# Nanobody substitutions at the surface of a Micrococcaceae antitoxin-like domain

An arginine projects from a helix of the target, offering a binder both a positive charge and a long aliphatic stem to lie against. The target is a Micrococcaceae protein containing an antitoxin Xre/MbcA/ParS-like toxin-binding domain, and the binder is a nanobody. All structures and binding outcomes here are computed, not measured.

Target sequence: MGGSIPESVWAGIEAEFTLPSLDQVRSRITSSVADPEPVMRELVRVFIGEGTFCPGFQFLRNGGLNPAVTDLFKRALDLKIPHNYFAAWMVTASTDLDGGRPVDLINDAGGLLAALEVFARR

Starting nanobody: QVQLQESGGGSVQAGGSLKLSCAASGRTISDYDMGWFRQAPGQDREFVATISWRGSTYYADSVKGRFTISRDNAKNTGYLQMNSLKPEDTAVYYCAAGYLLGYRPWDNFDYWGQGTQVTVSS

In silico complex, binder last:
Amino acid sequence: MGGSIPESVWAGIEAEFTLPSLDQVRSRITSSVADPEPVMRELVRVFIGEGTFCPGFQFLRNGGLNPAVTDLFKRALDLKIPHNYFAAWMVTASTDLDGGRPVDLINDAGGLLAALEVFARR
Amino acid sequence: QVQLQESGGGSVQAGGSLKLSCAASGRTISDYDMGWFRQAPGQDREFVATISWRGSTYYADSVKGRFTISRDNAKNTGYLQMNSLKPEDTAVYYCAAGYLLGYRPWDNFDYWGQGTQVTVSS
């Protein structure tokens, strides 16, 4: 459970993007590559109750990791943004993005980095 | 290894209802996401609905409000209730299951059924 984040955020991510458990992700990656650990280390994780989950918005259509998301997440960690708040931010409309959500603007790396830094100061 | 078998297809008049079933065998599917797709002659396979392993659902816009996906893990079976059927719903309907690892809930299903024909007459 990520602190003050409502359960409806996780339900929304699951419905729109999937929300596989860490074990499910490992199983799928292991079927594709001999050593899953390099991919596993890059994953965006969220913590809900006793479980660890991986929001689906980080995966490309072919199942690989989207570096635009994982690079943004690395910056979020440098800014000390907790995992669950980063994921919630990704799917939340913001006036800093003219009412858009980060997940829908992922190809604007500069704009998202700037918005992320604003988010971190709050 | 998972085997999927659809049933419940058939012919019905416009405005009618059908309920499709997808019986899984070989393995308990409680940890898998499930989905329904359809393919009309001469067209690409089209996403219809998904239900995650946790029960979250997602629908194509063309069926939203008319179709309901569900699952019964104790019976190892998924369902698609189709109401207010229209001639454009005519297609072969396919059940799918897997650990979804992709951007959208309909990406990268591992297992597929053989399909069941649904025909809706005007």

Numbering is sequential along each chain and follows no antibody scheme. The arginine is target R28, which shares the site with helical E14 and Q24 and the loop residues F59 to R61. Each round makes substitutions in the nanobody and compares the variant with its parent, the best design so far.

## 1. Y58K

If Y58K is made, binding is likely to be poorer. In CDR2, Y58 rests against target A15, whereas the lysine variant has no reliable pose. A flexible, charged chain probably covers this small nonpolar residue less well than a ring. The parent stays.

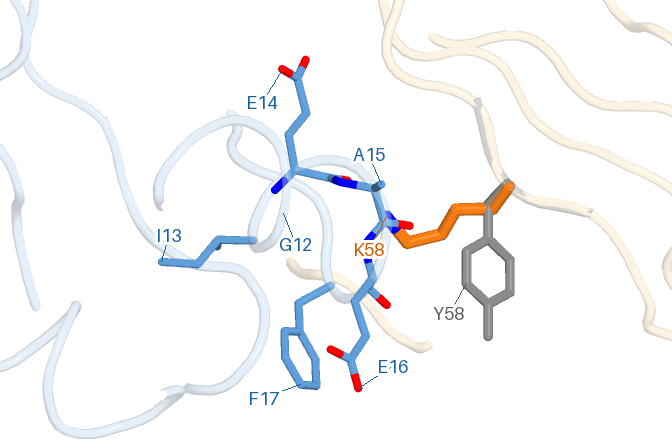
Y58K laid onto the parent's pose near target E14, A15 and E16, with the old side chain gray, the new one orange and target residues blue. Here and below, any dashes link polar atoms that lie close in one sampled model; the description keeps to bonds found in a majority of the models.

## 2. P105R

The predicted outcome of P105R is a loss of binding. This CDR3 proline lies against target E16 and F17. Arginine might seem a match for E16, but no dependable pose emerges; its bulk, or its charge near target R61, may be responsible. It is not retained.

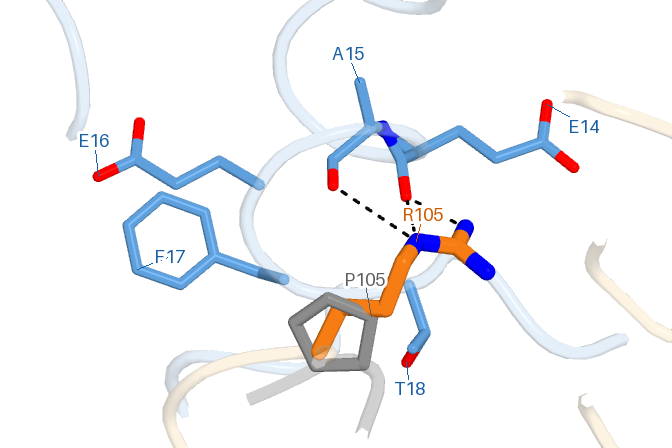
P105R beside target E16, F17 and T18.

## 3. R54L, Y99L and N108D

Together, R54L, Y99L and N108D weaken predicted binding. In the parent, R54 forms a salt bridge with target E14, Y99 lies on target Q24 and S27, and N108 hydrogen-bonds to target R28 and the R61 backbone. The variant cannot be placed with confidence, and no single substitution can be blamed. The set is discarded.

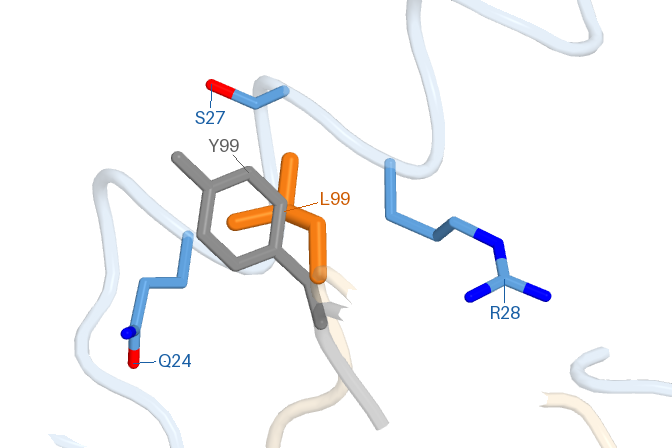
Y99L laid onto the parent's pose near target Q24, S27 and R28.

## 4. N108Y

With N108Y, the prediction is reduced binding. The small CDR3 amide sits between target R28 and the loop carrying R61 and N62. Tyrosine leaves the pose uncertain, plausibly because a ring crowds this polar junction. N108 remains.

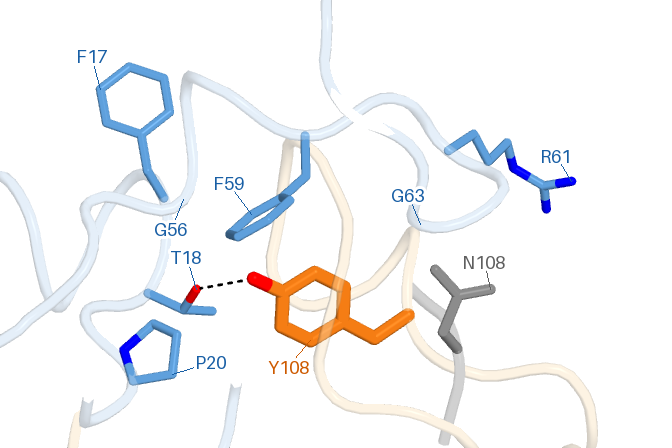
N108Y with target F17, F59 and R61.

## 5. D31S and L101A

The binder with D31S and L101A is a weaker predicted hit than its parent and is set aside. D31, in CDR1, bonds to target Q24 through its backbone, which serine could also do. L101, in CDR3, nestles against target V25, R28 and F59, where alanine would fill less space. That makes L101A the likelier cause, although the variant has no trustworthy pose and the effects are not separated.

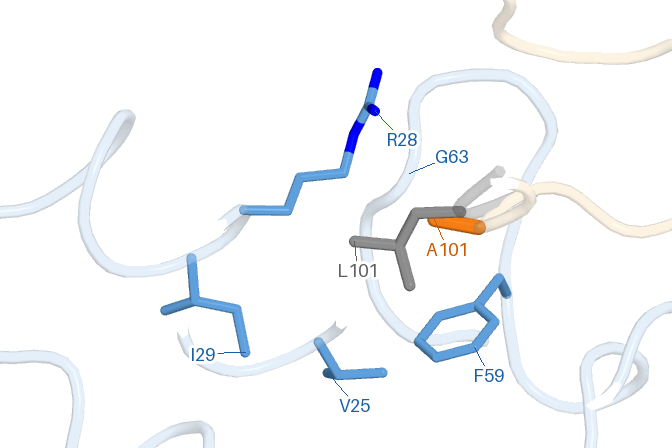
L101A facing target V25, R28 and F59.

## 6. L101G

If L101G were made, binding would probably be compromised. Glycine removes the side chain covering target V25, F59 and the stem of R28, and no convincing pose remains. This isolated substitution suggests that the patch needs hydrophobic filling, though added loop flexibility may contribute. Leucine stays.

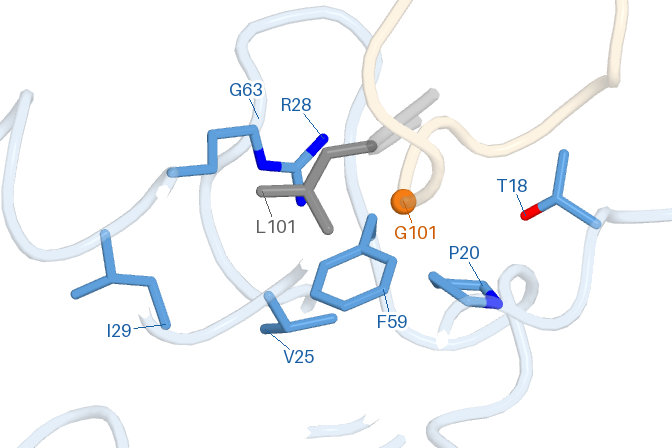
L101G near target P20, V25, R28 and F59.

## 7. R54L and R104Y

If R54L and R104Y are made, binding is likely to be better. L54 only grazes target E14, giving up the arginine's salt bridge, while Y104 trades a salt bridge with target E16 for packing against target R61. Neither ion pair therefore appears essential. Removing positive charge near R61 may help, but the credit belongs to the pair, which enters the new parent.

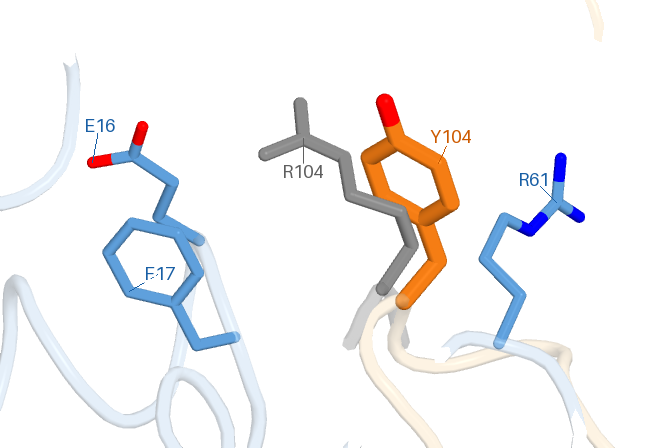
R104Y with target E16, F17 and R61.

## 8. N108W

The expected outcome of N108W is a large loss of binding. The asparagine's hydrogen bonds to target R28 and the R61 backbone give way to an unresolved pose. As with tyrosine, an aromatic side chain seems too bulky here, and the parent is unchanged.

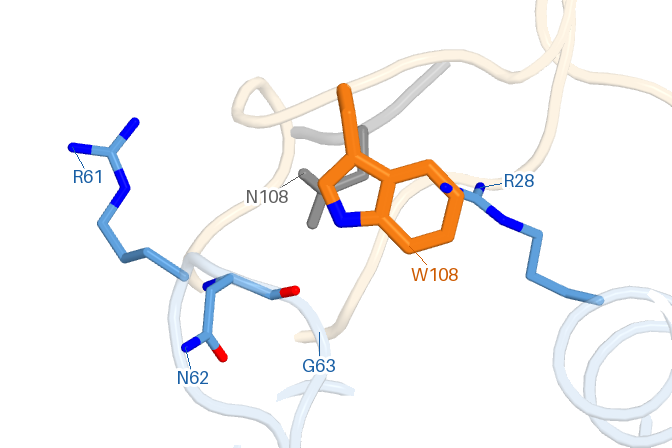
N108W laid onto the parent's pose among target R28, R61 and N62.

## 9. S56T, Y103F and N108D

S56T, Y103F and N108D together greatly weaken predicted binding. In the parent, S56 hydrogen-bonds to target E14, Y103 lies against target F17, F57 and R61, and N108 links target R28 to the R61 loop. The substitutions are chemically modest, yet the variant has no reliable pose, and the contacts do not explain why. The combination is dropped.

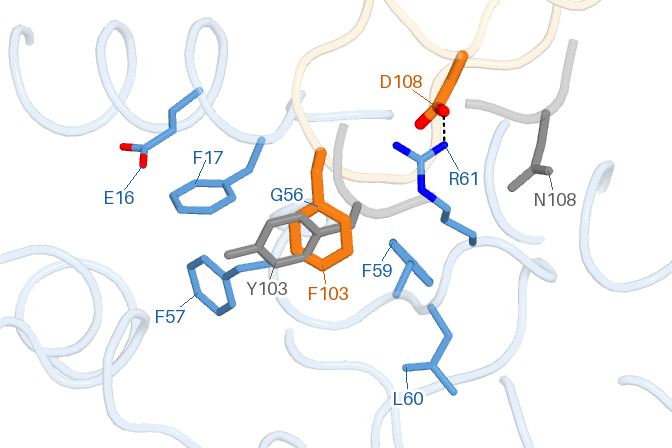
Y103F and N108D with target F17, F57, F59 and R61.

## 10. P105D

For P105D, the prediction is enhanced binding. Proline's packing on target E16 and T18 is replaced by a salt bridge from D105 to target R61, a charge match that arginine could not offer in round 2.

The pose also shifts. Binder Y103 leaves target F17 and F57, and Y104 leaves R61. In exchange, binder L101 reaches target P20, the L100 backbone bonds to target T18, and G102 pairs backbone to backbone with target F17. The gain may reflect this rearrangement as much as the salt bridge. D105 is carried forward.

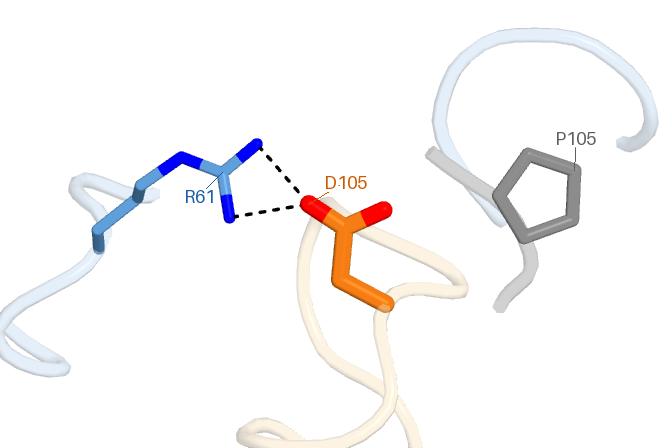
P105D beside target R61, with the old binder laid onto the new pose.

## 11. N108D

The binder with N108D is a stronger predicted hit than its parent and replaces it. A hydrogen bond to target R28 becomes a salt bridge, with almost no change in side-chain size. Elsewhere, binder Y103 gains packing on target L60 and Y104 bonds to target E14, while D107 loses its salt bridge to target R61. The same substitution belonged to losing sets in rounds 3 and 9, so its companions or the earlier pose may have masked its value.

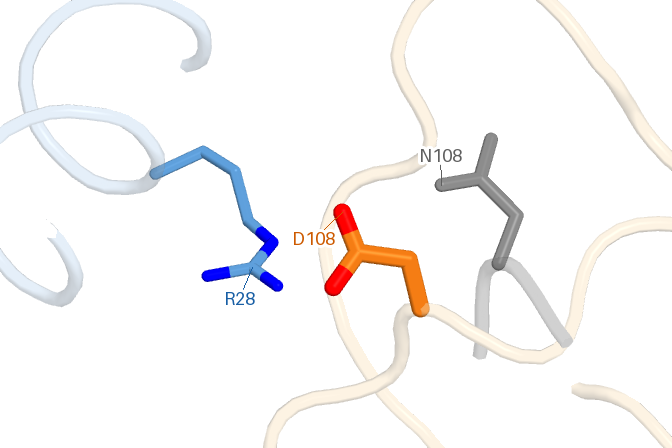
N108D beside target R28.

## 12. S56T, Y103F and W106G

If S56T, Y103F and W106G were made, binding would probably be improved. T56 preserves the hydrogen bond to target E14. F103 still lies on target L60 and R61, but without the tyrosine's bond to the target F59 backbone. G106 makes no lasting contact, whereas tryptophan packed against R61 and bonded to its backbone.

These losses do not explain the gain, although glycine may let CDR3 settle more easily. All three are kept, including two that were in the losing set of round 9.

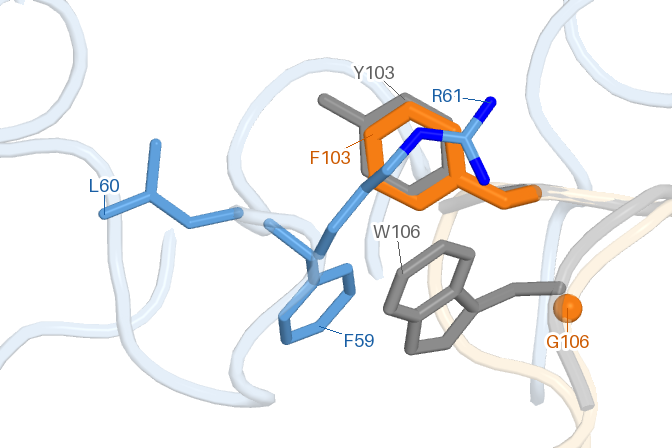
Y103F and W106G near target F59, L60 and R61.

## 13. T56K, F103L and D110E

If T56K, F103L and D110E are made, binding is likely to be much poorer. K56 touches target E14 without the threonine's hydrogen bond, and L103 retains target R61 but loses L60. E110 still bonds to target S31, yet merely packs on R28 where aspartate formed a salt bridge.

The pose shifts, detaching binder D31 from target Q24 and binder S52 and L54 from target E14. Side-chain reach appears to matter as well as charge, though the individual costs are unknown. The parent stays.

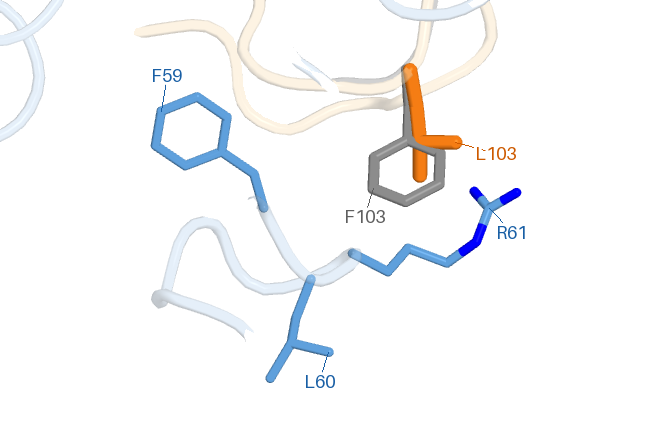
F103L beside target F59, L60 and R61.

## 14. G102L and F103Y

The predicted outcome of G102L with F103Y is a severe loss of binding. The G102 backbone bonds to target F17 and T18, while F103 covers target L60 and R61; the variant has no credible pose. Since earlier parents tolerate Y103, suspicion falls on the leucine, which may obstruct the close approach of the backbones. Neither is adopted.

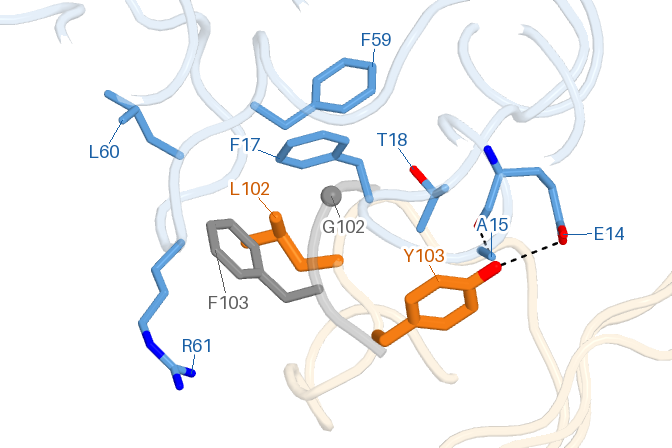
G102L and F103Y with target F17, T18, L60 and R61.

## 15. L54R, L100Y and L101K

L54R, L100Y and L101K sharply weaken predicted binding. In the parent, L54 rests on target E14, L100 only brushes target T18 and P20, and L101 covers target P20, V25, R28 and F59. No pose is well defined for the variant. Lysine on a hydrophobic patch beside R28 is a plausible cause, but it is not isolated. The parent's leucines remain.

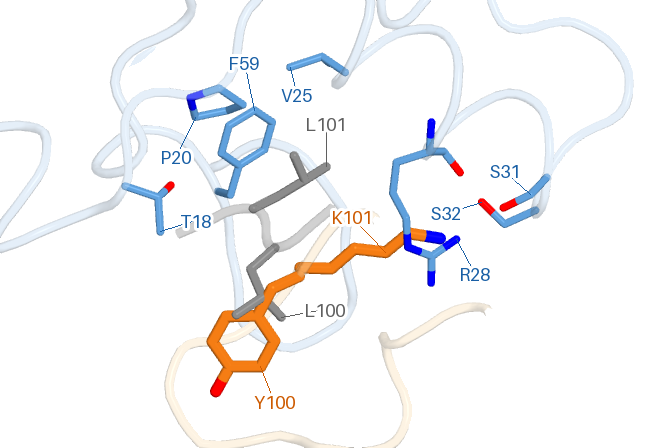
L101K and L100Y laid onto the parent's pose near target T18, P20, V25, R28 and F59.

## 16. S52E

With S52E, the prediction is greatly reduced binding. This CDR2 serine hydrogen-bonds to target E14, and the glutamate variant cannot be placed reliably. Replacing a small donor with a longer acid probably brings both repulsion and crowding. Serine is retained.

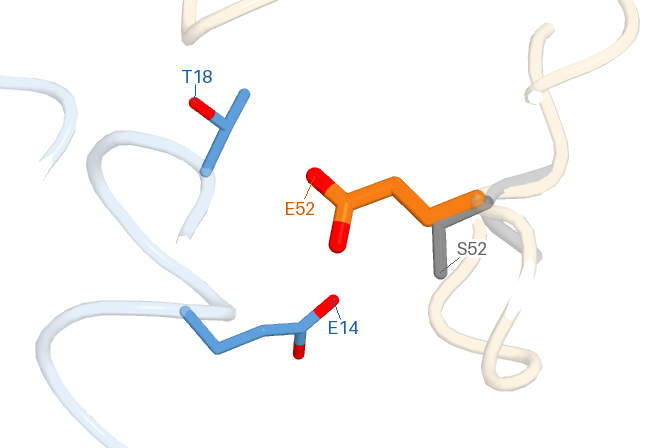
S52E laid onto the parent's pose near target E14 and T18.

## 17. L101K, F103N and D108E

The binder with L101K, F103N and D108E is a far weaker predicted hit than its parent and is discarded. The substitutions put charge on the target's V25 and F59 patch, remove the ring from target L60 and R61, and lengthen an acid paired with target R28. Any of these could account for the lack of a dependable pose.

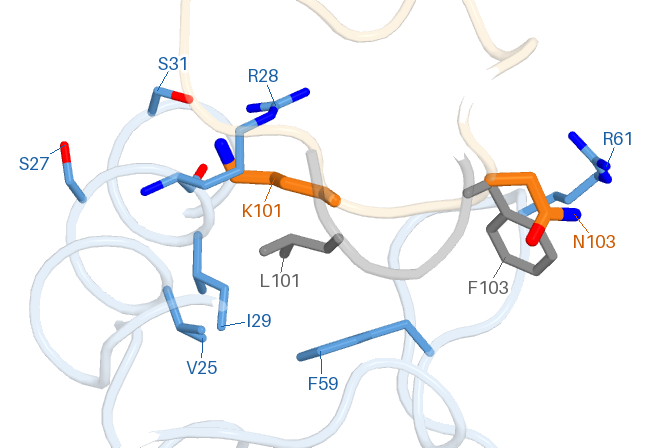
L101K and F103N laid onto the parent's pose near target V25, R28, F59 and R61.

## 18. Y99N and L101V

If Y99N and L101V were made, binding would probably be badly compromised. Y99 spreads across target Q24, S27 and R28, next to the patch filled by L101. Both replacements are smaller, and the pose becomes uncertain. Lost surface coverage is a reasonable inference, though it cannot be apportioned between them. The parent stands.

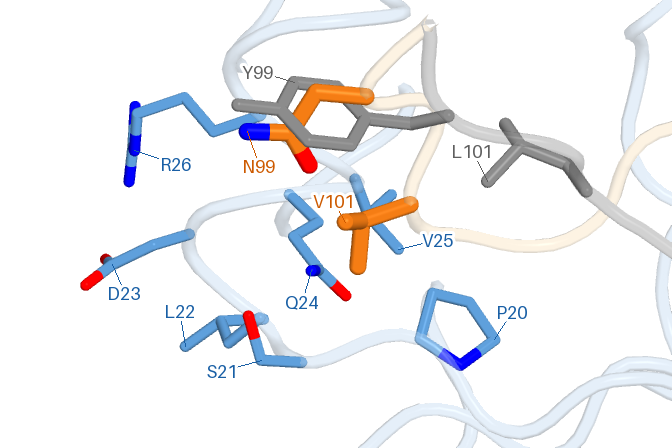
L101V and Y99N laid onto the parent's pose near target P20, Q24 and V25.

## The resulting design

The best design is that of round 12, carrying R54L, S56T, Y103F, R104Y, P105D, W106G and N108D. It is predicted to bind far better than the starting nanobody, and its interface is modelled with confidence.

Final nanobody: QVQLQESGGGSVQAGGSLKLSCAASGRTISDYDMGWFRQAPGQDREFVATISWLGTTYYADSVKGRFTISRDNAKNTGYLQMNSLKPEDTAVYYCAAGYLLGFYDGDDFDYWGQGTQVTVSS

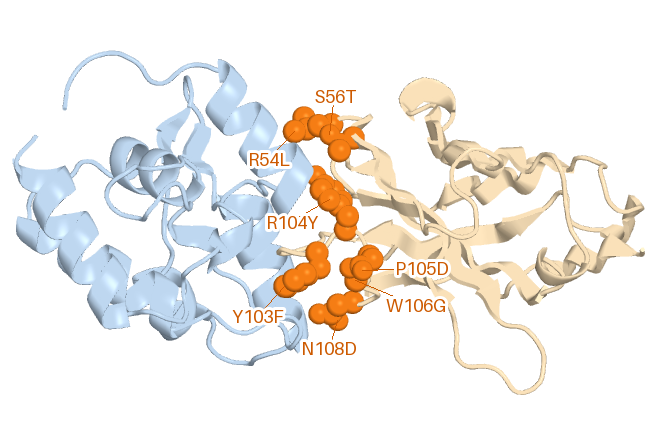
The final complex, with the target pale blue, the binder pale orange and side chains that differ from the start as orange spheres.

## What the target asks of a binder

The predictions favor short acids facing the target's arginines: D108 and D110 at R28, and D105 at R61. Between these, they favor leucine at binder position 101 to cover target P20, V25 and F59, and glycine at 102, where the backbone meets target F17 and T18. Aromatic residues flank this core, with Y99 on the target's Q24 to R28 stretch and F103 on target L60 and R61.

Target E14 is well served by neutral hydroxyls from binder S52, T56 and Y104, with L54 alongside. Binder W53 and the D31 backbone complete the contact at target Q24.

Substitutions made alone argue against an acid at binder position 52, lysine at 58, glycine at 101, arginine at 105 and large aromatics at 108. Combined substitutions suggest, less firmly, avoiding smaller or charged residues at 101, bulk at 102, loss of the rings at 99 and 103, and longer acids at 108 and 110.